Q: The target is a DUF2478 domain-containing protein from Thermoplasmata.

Target sequence: MDGCDCRHMKVIITGGKNTGKSTFLYELCQNCQCSGVICLPVFENGVKIGSDAINLRNGKKKIFARVKNKANFEGIETNEYIISREGMKHAIEAIEEGIGENLLVIDEIGHIEMKNDGYYEVIKKAMQQENMIVVVRKSILNDFLKKFPEKYFILEMNGIA

Starting minibinder: EIRIRAENMEITIRPEDGNVYVTITRTKKDDDGRYREYEEDIPDNDEKDIRKIALKYFLKLFA

The two are predicted to dock like this:
């Protein structure tokens, strides 16, 4: 199978922490030609220590975030993590490169974007495209919908089996 | 559980006692303007990973 028909797939994936959203998305992208970025969790001794950003077009991976005591880079400090400046740039470039091509994936939209930072500007540009999947943290879903009102399929993941 | 929602449909995939249950609900507007709900339960699912089942149904929406 060459993949699914993704031309009219405008989707929000949401859910709580550690519900397997990025894993589901990675598997979906094995069935469709995808562009953009996913952020896969990184674990050390069974404990999540951050995430890596993967450019879906070329597979290139860079550190996106690490817990403060594991971050040997400068970046944007959040409550739990430091987001790598280089990692954020890598993710934004992956999204920009993917606009107008394939199924565009943007993983993950959160509080930074609701303050008009991080992915915010590239999301505005990308929203002209109809075939996209955005991963949105559950806590900011209503804010996201106010900023980007569209008709979405909403996939909500609650709990991990 | 995993839910896939759109304007007039919902697919719910939930694990229970080592099994997985899939409920498909569709809403259609009748001639009198009232919404009518149609529900389908799908028994016997060989796959136990609710994420893989969700992927299958999600892809069917756009096949």
């Amino acid at each position: 199978m060459d993949g699914c028909d993704c031309r009219h797939m405008k989707v929000i994936i949401t859910g709580g922490k550690n519900t397997g959203k990025s894993t589901f998305l990675y598997e979906l992208c094995q069935n469709c030609q995808c562009s953009g970025v996913i952020c896969l969790p990184v674990f050390e001794n069974g404990v999540k220590i951050g995430s890596d950003a993967i450019n879906l077009r070329n597979g290139k991976k860079k550190i996106f975030a690490r817990v403060k005591n594991k971050a040997n880079f400068e970046g944007i400090e959040t409550n739990e993590y430091i987001i790598s400046r280089e990692g954020m740039k890598h993710a934004i470039e992956a999204i920009e490169e993917g606009i107008g091509e394939n199924l565009l994936v943007i993983d993950e939209i959160g509080h930074i974007e609701m303050k008009n930072d991080g992915y915010y500007e590239v999301i505005k540009k990308a929203m002209q495209q109809e075939n996209m999947i955005v991963v949105v943290r559950k806590s900011i879903l209503n804010d996201f919908l106010k900023k980007f009102p569209e008709k979405y399929f909403i996939l909500e993941m609650n709990g991990i089996a | 559980e995993i839910r896939i929602r759109a304007e007039n449909m919902e697919i719910t995939i939930r694990p229970e006692d080592g099994n997985v249950y899939v409920t498909i609900t569709r809403t259609k507007k009748d001639d009198d303007g009232r919404y009518r709900e149609y529900e389908e339960d799908i028994p016997d699912n060989d796959e136990k990973d609710i994420r893989k089942i969700a992927l299958k149904y999600f892809l069917k929406l756009f096949a």

A: Every structure and binding outcome here is computed, and none is measured.

Q: Tell me if mutating the binder from R to Y at position 5 and F to L at position 58 compromises binding.

A: It doesn't; predicted binding strengthens. Y5, on the first strand, keeps the backbone hydrogen bond and packing with target I154. Helix residue 58 gives up target M9, L28 and L155, keeps V11 and gains F24. The smaller leucine may seat the helix better, though neither mutation is isolated. This becomes the incumbent.

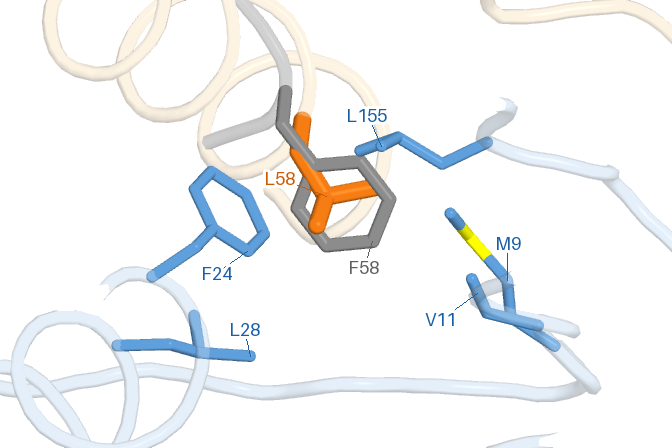
F to L at position 58 near target V11, F24 and L28, with the old side chain gray, the new one orange and target residues blue. These views use one predicted model apiece and draw its polar contacts as dashes; the description keeps to bonds found in a majority of the models.

Q: Report the expected outcome of I to K at position 2 and L to I at position 61.

A: Likely greatly impaired, with no reliable placement. Strand residue I2 covers target L155 and M157, a greasy patch probably unsuited to lysine, while helix residue L61 meets target M9 and F153. The incumbent stays.

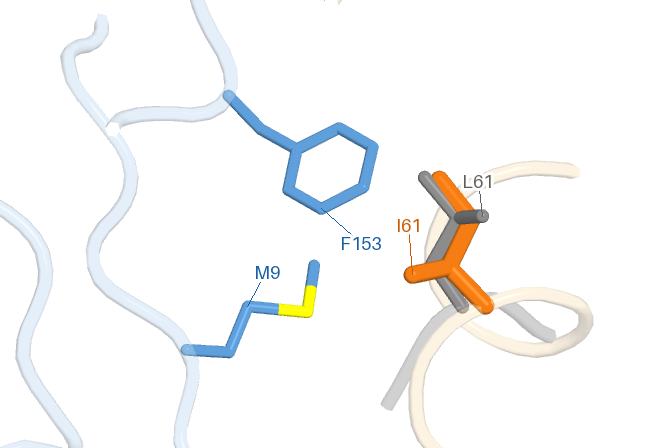
L to I at position 61, overlaid on the earlier pose, near target M9 and F153.

Q: Is binding lower or higher after A to V at position 6 and R to T at position 51?

A: Much lower in the prediction, and the pose is uncertain. A6 rests against target F153, and the helix's R51 against target M157. Valine may crowd the former, or threonine fall short of the latter.

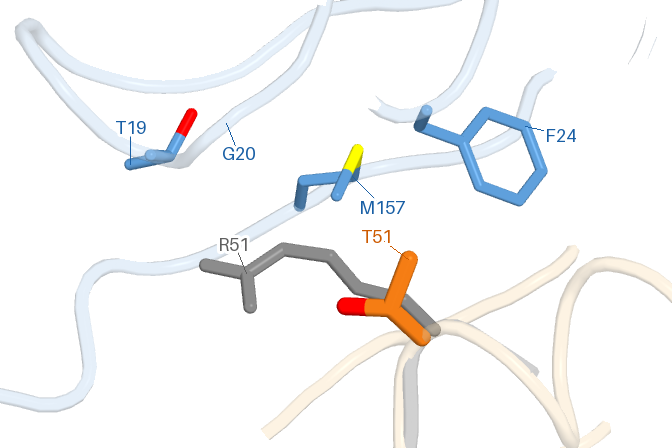
R to T at position 51 near target F24 and M157.

Q: Would Y to F at position 5 with A to I at position 54 loosen the grip?

A: Yes, the modelled grip loosens sharply, leaving no dependable pose. Y5 lies against target I154, while A54 in the helix only grazes target F24, where isoleucine may not fit.

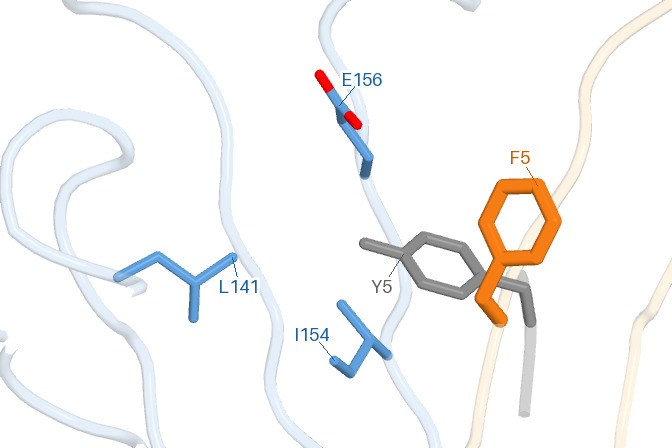
Y to F at position 5 near target I154 and E156.

Q: Do I to L at position 2 and A to G at position 54 reduce the hold?

A: Yes, the predicted hold is reduced. L2 keeps target M157 but trades L155 for I160, and G54 still skims target F24. Leucine is generally less suited to strands than isoleucine, and glycine destabilizes helices, so either could matter.

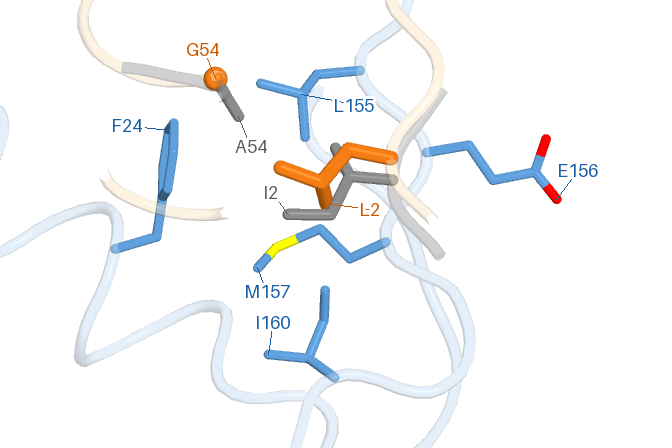
I to L at position 2 and A to G at position 54 near target F24, L155, M157 and I160.

Q: Tell me if I to E at position 2 and I to V at position 4 compromise binding.

A: Yes, predicted binding is compromised. Both isoleucines touch target L155, but neither replacement keeps a steady contact. The binder shifts, losing backbone bonds to target E156 and N158 and forming others with Y152 and I154. The isoleucines may keep the strand aligned.

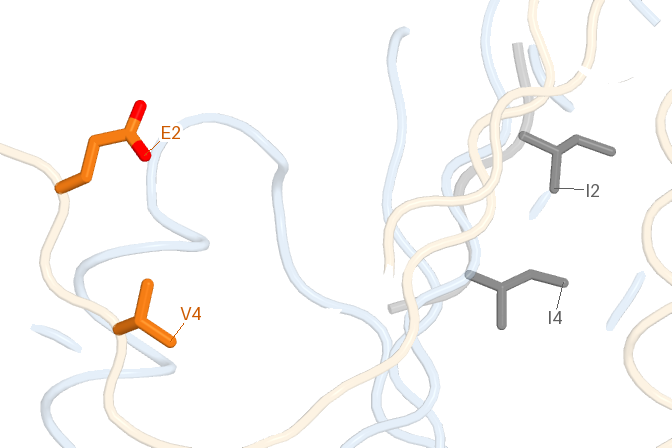
I to E at position 2 and I to V at position 4, with the old binder overlaid on the new pose.

Q: What is expected from P to L at position 15 and R to E at position 51?

A: Binding is likely impaired. Position 15, on the second strand, stays off the interface. E51 still touches target M157, but binder I2 loses that contact. Charge reversal or a change in the fold could be responsible.

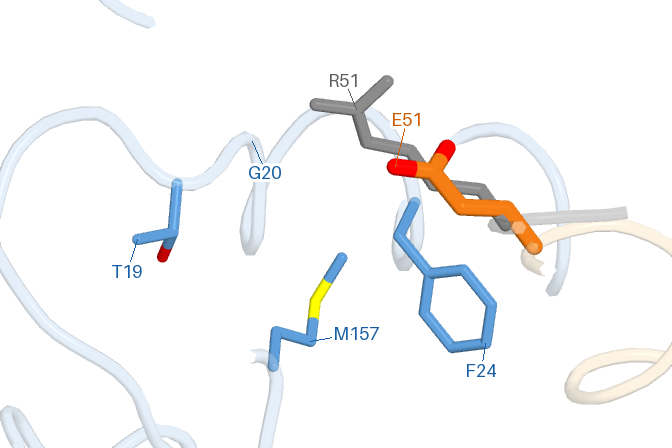
R to E at position 51 near target F24 and M157.

Q: Is binding lower or higher after R to W at position 3 and A to M at position 6?

A: Far lower, by prediction. W3 keeps the backbone bond to target E156 but cannot form arginine's salt bridge with it. M6 still meets target F153. The lost charge pairing or the added bulk may be the cost.

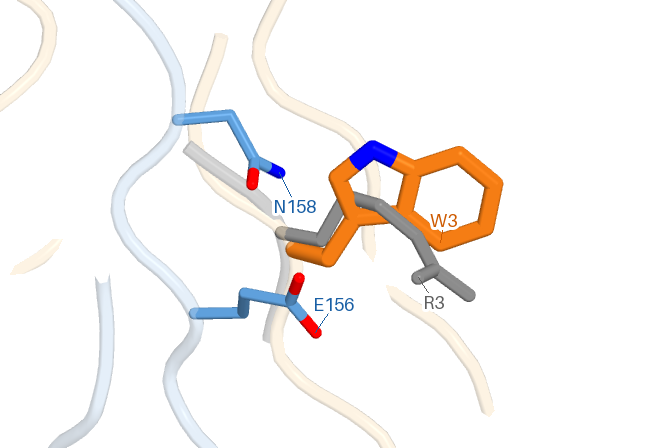
R to W at position 3 near target E156 and N158.

Q: Would I to R at position 2 with F to L at position 62 lose grip?

A: Yes, the computed grip loosens greatly. R2 leaves target L155 and M157 for N142 as the binder shifts and loses its bonds to target E156 and N158. At the helix's end, F62 reaches target M9, V11, L103 and I133, whereas L62 retains only L103. Charge at position 2 again looks suspect.

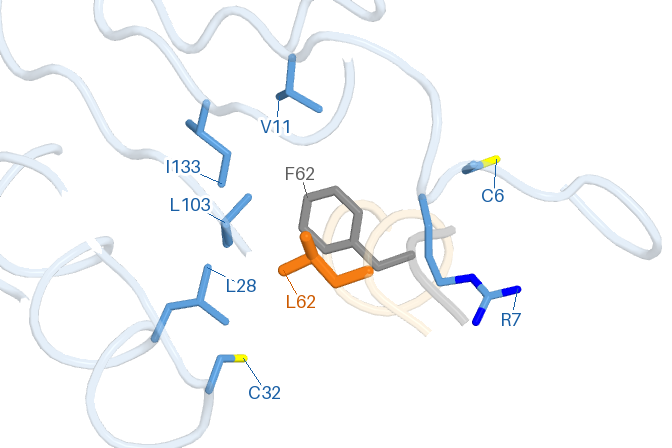
F to L at position 62 near target V11, L103 and I133.

Q: Do E to M at position 1 and Y to F at position 5 weaken the hold?

A: No, the predicted hold is about the same, and the incumbent stays. The backbone bonds to target N158 and I154 persist, and F5 still leans on I154. Tyrosine's hydroxyl seems dispensable, pointing to isoleucine at 54 as the trouble in round 4.

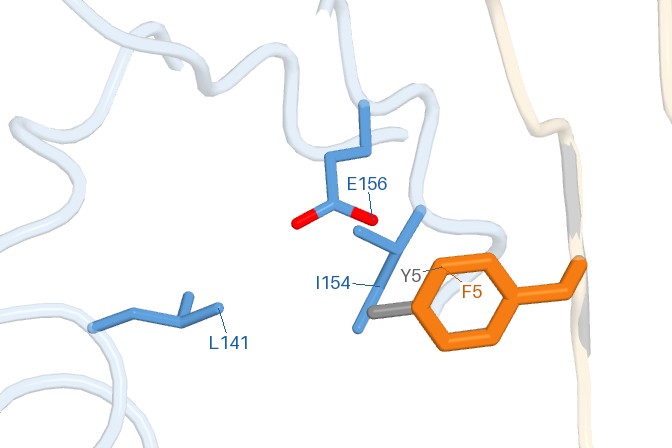
Y to F at position 5 near target I154 and E156.

Q: Tell me if I to V at position 4 and L to E at position 61 compromise binding.

A: Yes, severely in the prediction, with no trustworthy pose. Valine shortens the side chain touching target L155, and glutamate brings charge to a position facing the nonpolar target M9 and F153. Both could hurt.

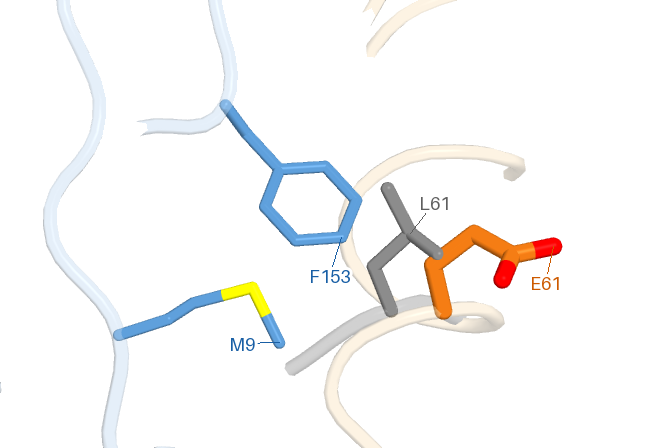
L to E at position 61 near target M9 and F153.

Q: Report the expected outcome of I to S at position 4 and Y to R at position 5.

A: Likely far weaker, without a credible placement. The original residues contact target L155 and I154, respectively. The starting design docks with R5, so the small, polar serine is the stronger suspect.

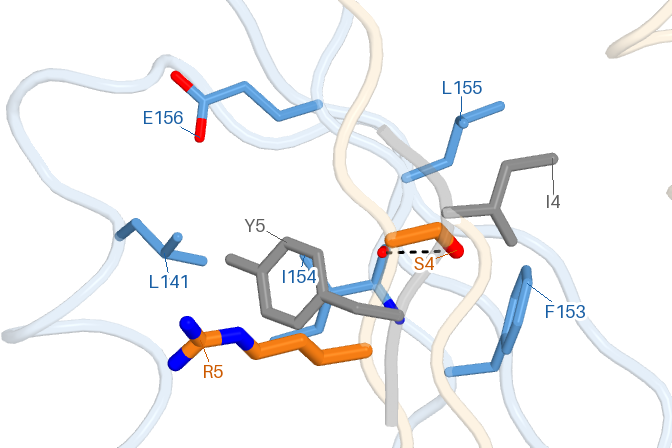
I to S at position 4 and Y to R at position 5 near target I154 and L155.

Q: Is binding lower or higher after I to Q at position 2 and L to V at position 59?

A: Predicted binding is much lower, and the pose is unresolved. Glutamine makes the contact with target L155 and M157 polar, while valine shortens a helix residue that touches target N31. Either may contribute.

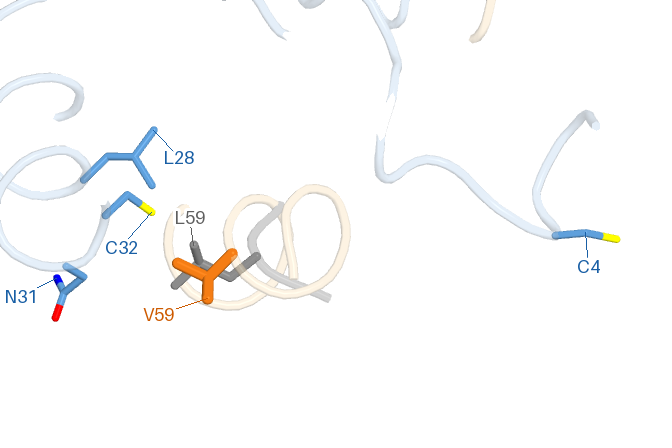
L to V at position 59 near target L28, N31 and C32.

Q: Would Y to H at position 5 with F to Y at position 62 loosen the grip?

A: Yes, the modelled grip loosens. H5 keeps its backbone bond but swaps packing against target I154 for a hydrogen bond to E156, and binder R3 loses its salt bridge. Y62 leaves target V11, L103 and I133 and hydrogen-bonds to the backbone of target H8 and M9. The new polar contacts apparently don't repay the losses.

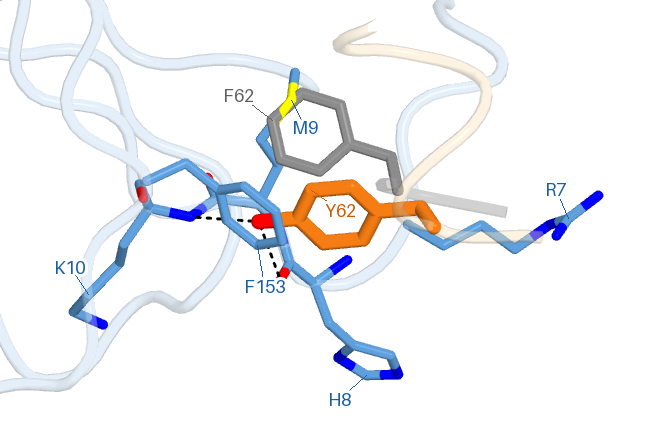
F to Y at position 62, with the old binder overlaid on the new pose, near target R7, H8 and M9.

Q: Do L to V at position 59 and L to I at position 61 reduce the hold?

A: Yes, the expected hold is reduced. V59 moves from target N31 to C32, and I61 from target M9 and F153 to C6. Both branch near the backbone, which helices tend to disfavor. Still, a pose survives, implicating position 2 in the larger losses of rounds 2 and 13.

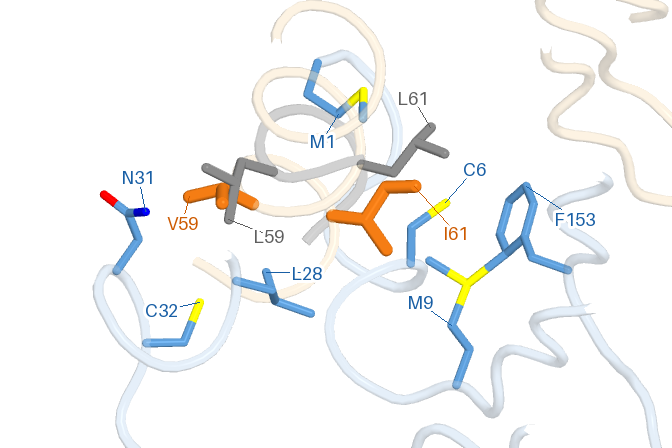
L to V at position 59 and L to I at position 61 near target C6, M9, N31, C32 and F153.

Q: Tell me if M to L at position 9 and F to M at position 62 compromise binding.

A: They don't; predicted binding improves, making this the incumbent. L9, on the second strand, only brushes target F153, which the methionine presses against. M62 keeps target L103 but loses M9, V11 and I133. Flexible methionine may fit more easily, but the contacts don't explain the gain.

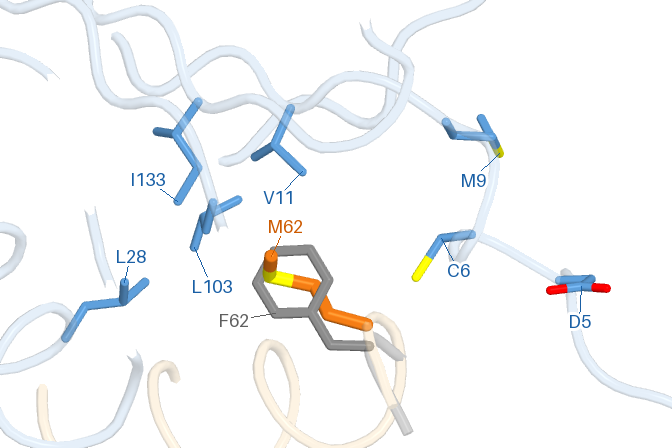
F to M at position 62 near target M9, V11, L103 and I133.

Q: What is expected from R to M at position 3 and L to P at position 61?

A: Binding is likely badly impaired, with no convincing pose. Methionine cannot form the salt bridge with target E156, and proline probably disrupts the helix where L61 meets target F153.

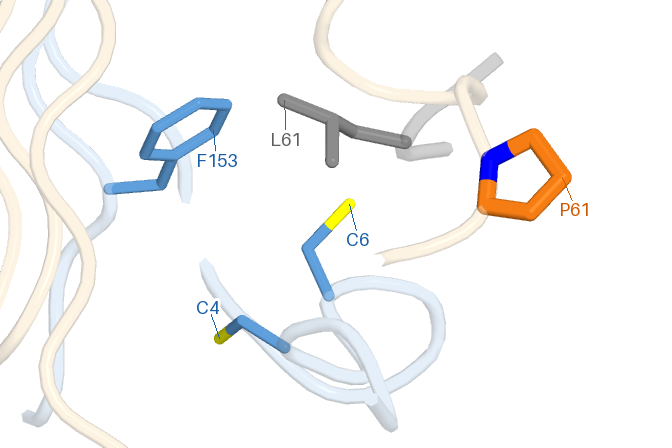
L to P at position 61, overlaid on the earlier pose, near target C6 and F153.

Q: Is binding lower or higher after E to M at position 1 and A to N at position 6?

A: Higher in the prediction, so both are kept. M1 retains the backbone bond to target N158, and N6 touches target F153 as alanine does, so the contacts offer no explanation. Round 10's neutral result with M1 hints at N6, without isolating it.

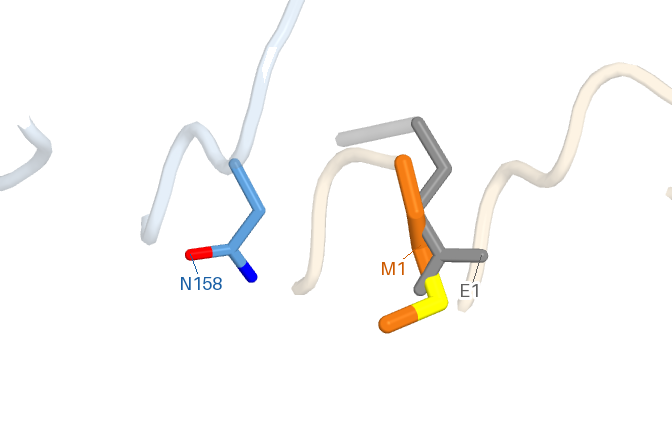
E to M at position 1 near target N158.

Q: Which design is best overall?

A: This one, combining rounds 1, 16 and 18. It is predicted to bind far better than the start, with a confidently modelled interface.

Final sequence: MIRIYNENLEITIRPEDGNVYVTITRTKKDDDGRYREYEEDIPDNDEKDIRKIALKYLLKLMA

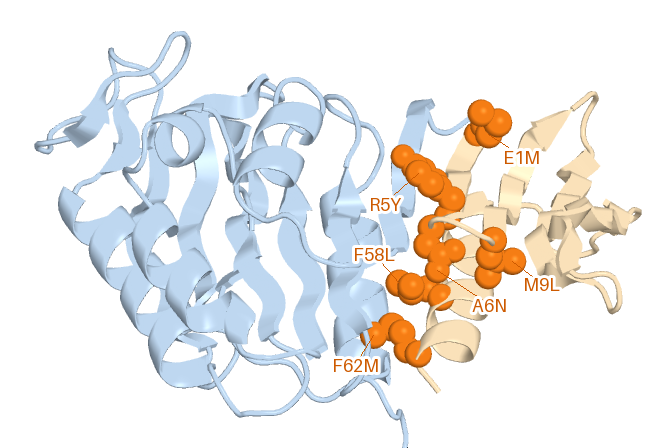
The final complex, with the target pale blue, the binder pale orange and side chains differing from the start as orange spheres.

Q: What does this target want from a binder?

A: The predictions favor a strand pairing through binder positions 1, 3 and 5 with target N158, E156 and I154. They favor isoleucines at 2 and 4 over target L155, arginine at 3 for the salt bridge, and tyrosine or phenylalanine at 5. Binder N6 and L9 sit against target F153.

On the helix, they favor arginine at 51 against target M157, alanine at 54, leucines at 55, 58 and 59 over target V11, F24 and L28, and leucine at 61 and methionine at 62 around target M9.

They disfavor polar residues at 2 and 4, losing arginine at 3, bulk or glycine at 54, and charge, proline or branching near the backbone at 61. Because mutations come in pairs, these individual preferences remain inferences.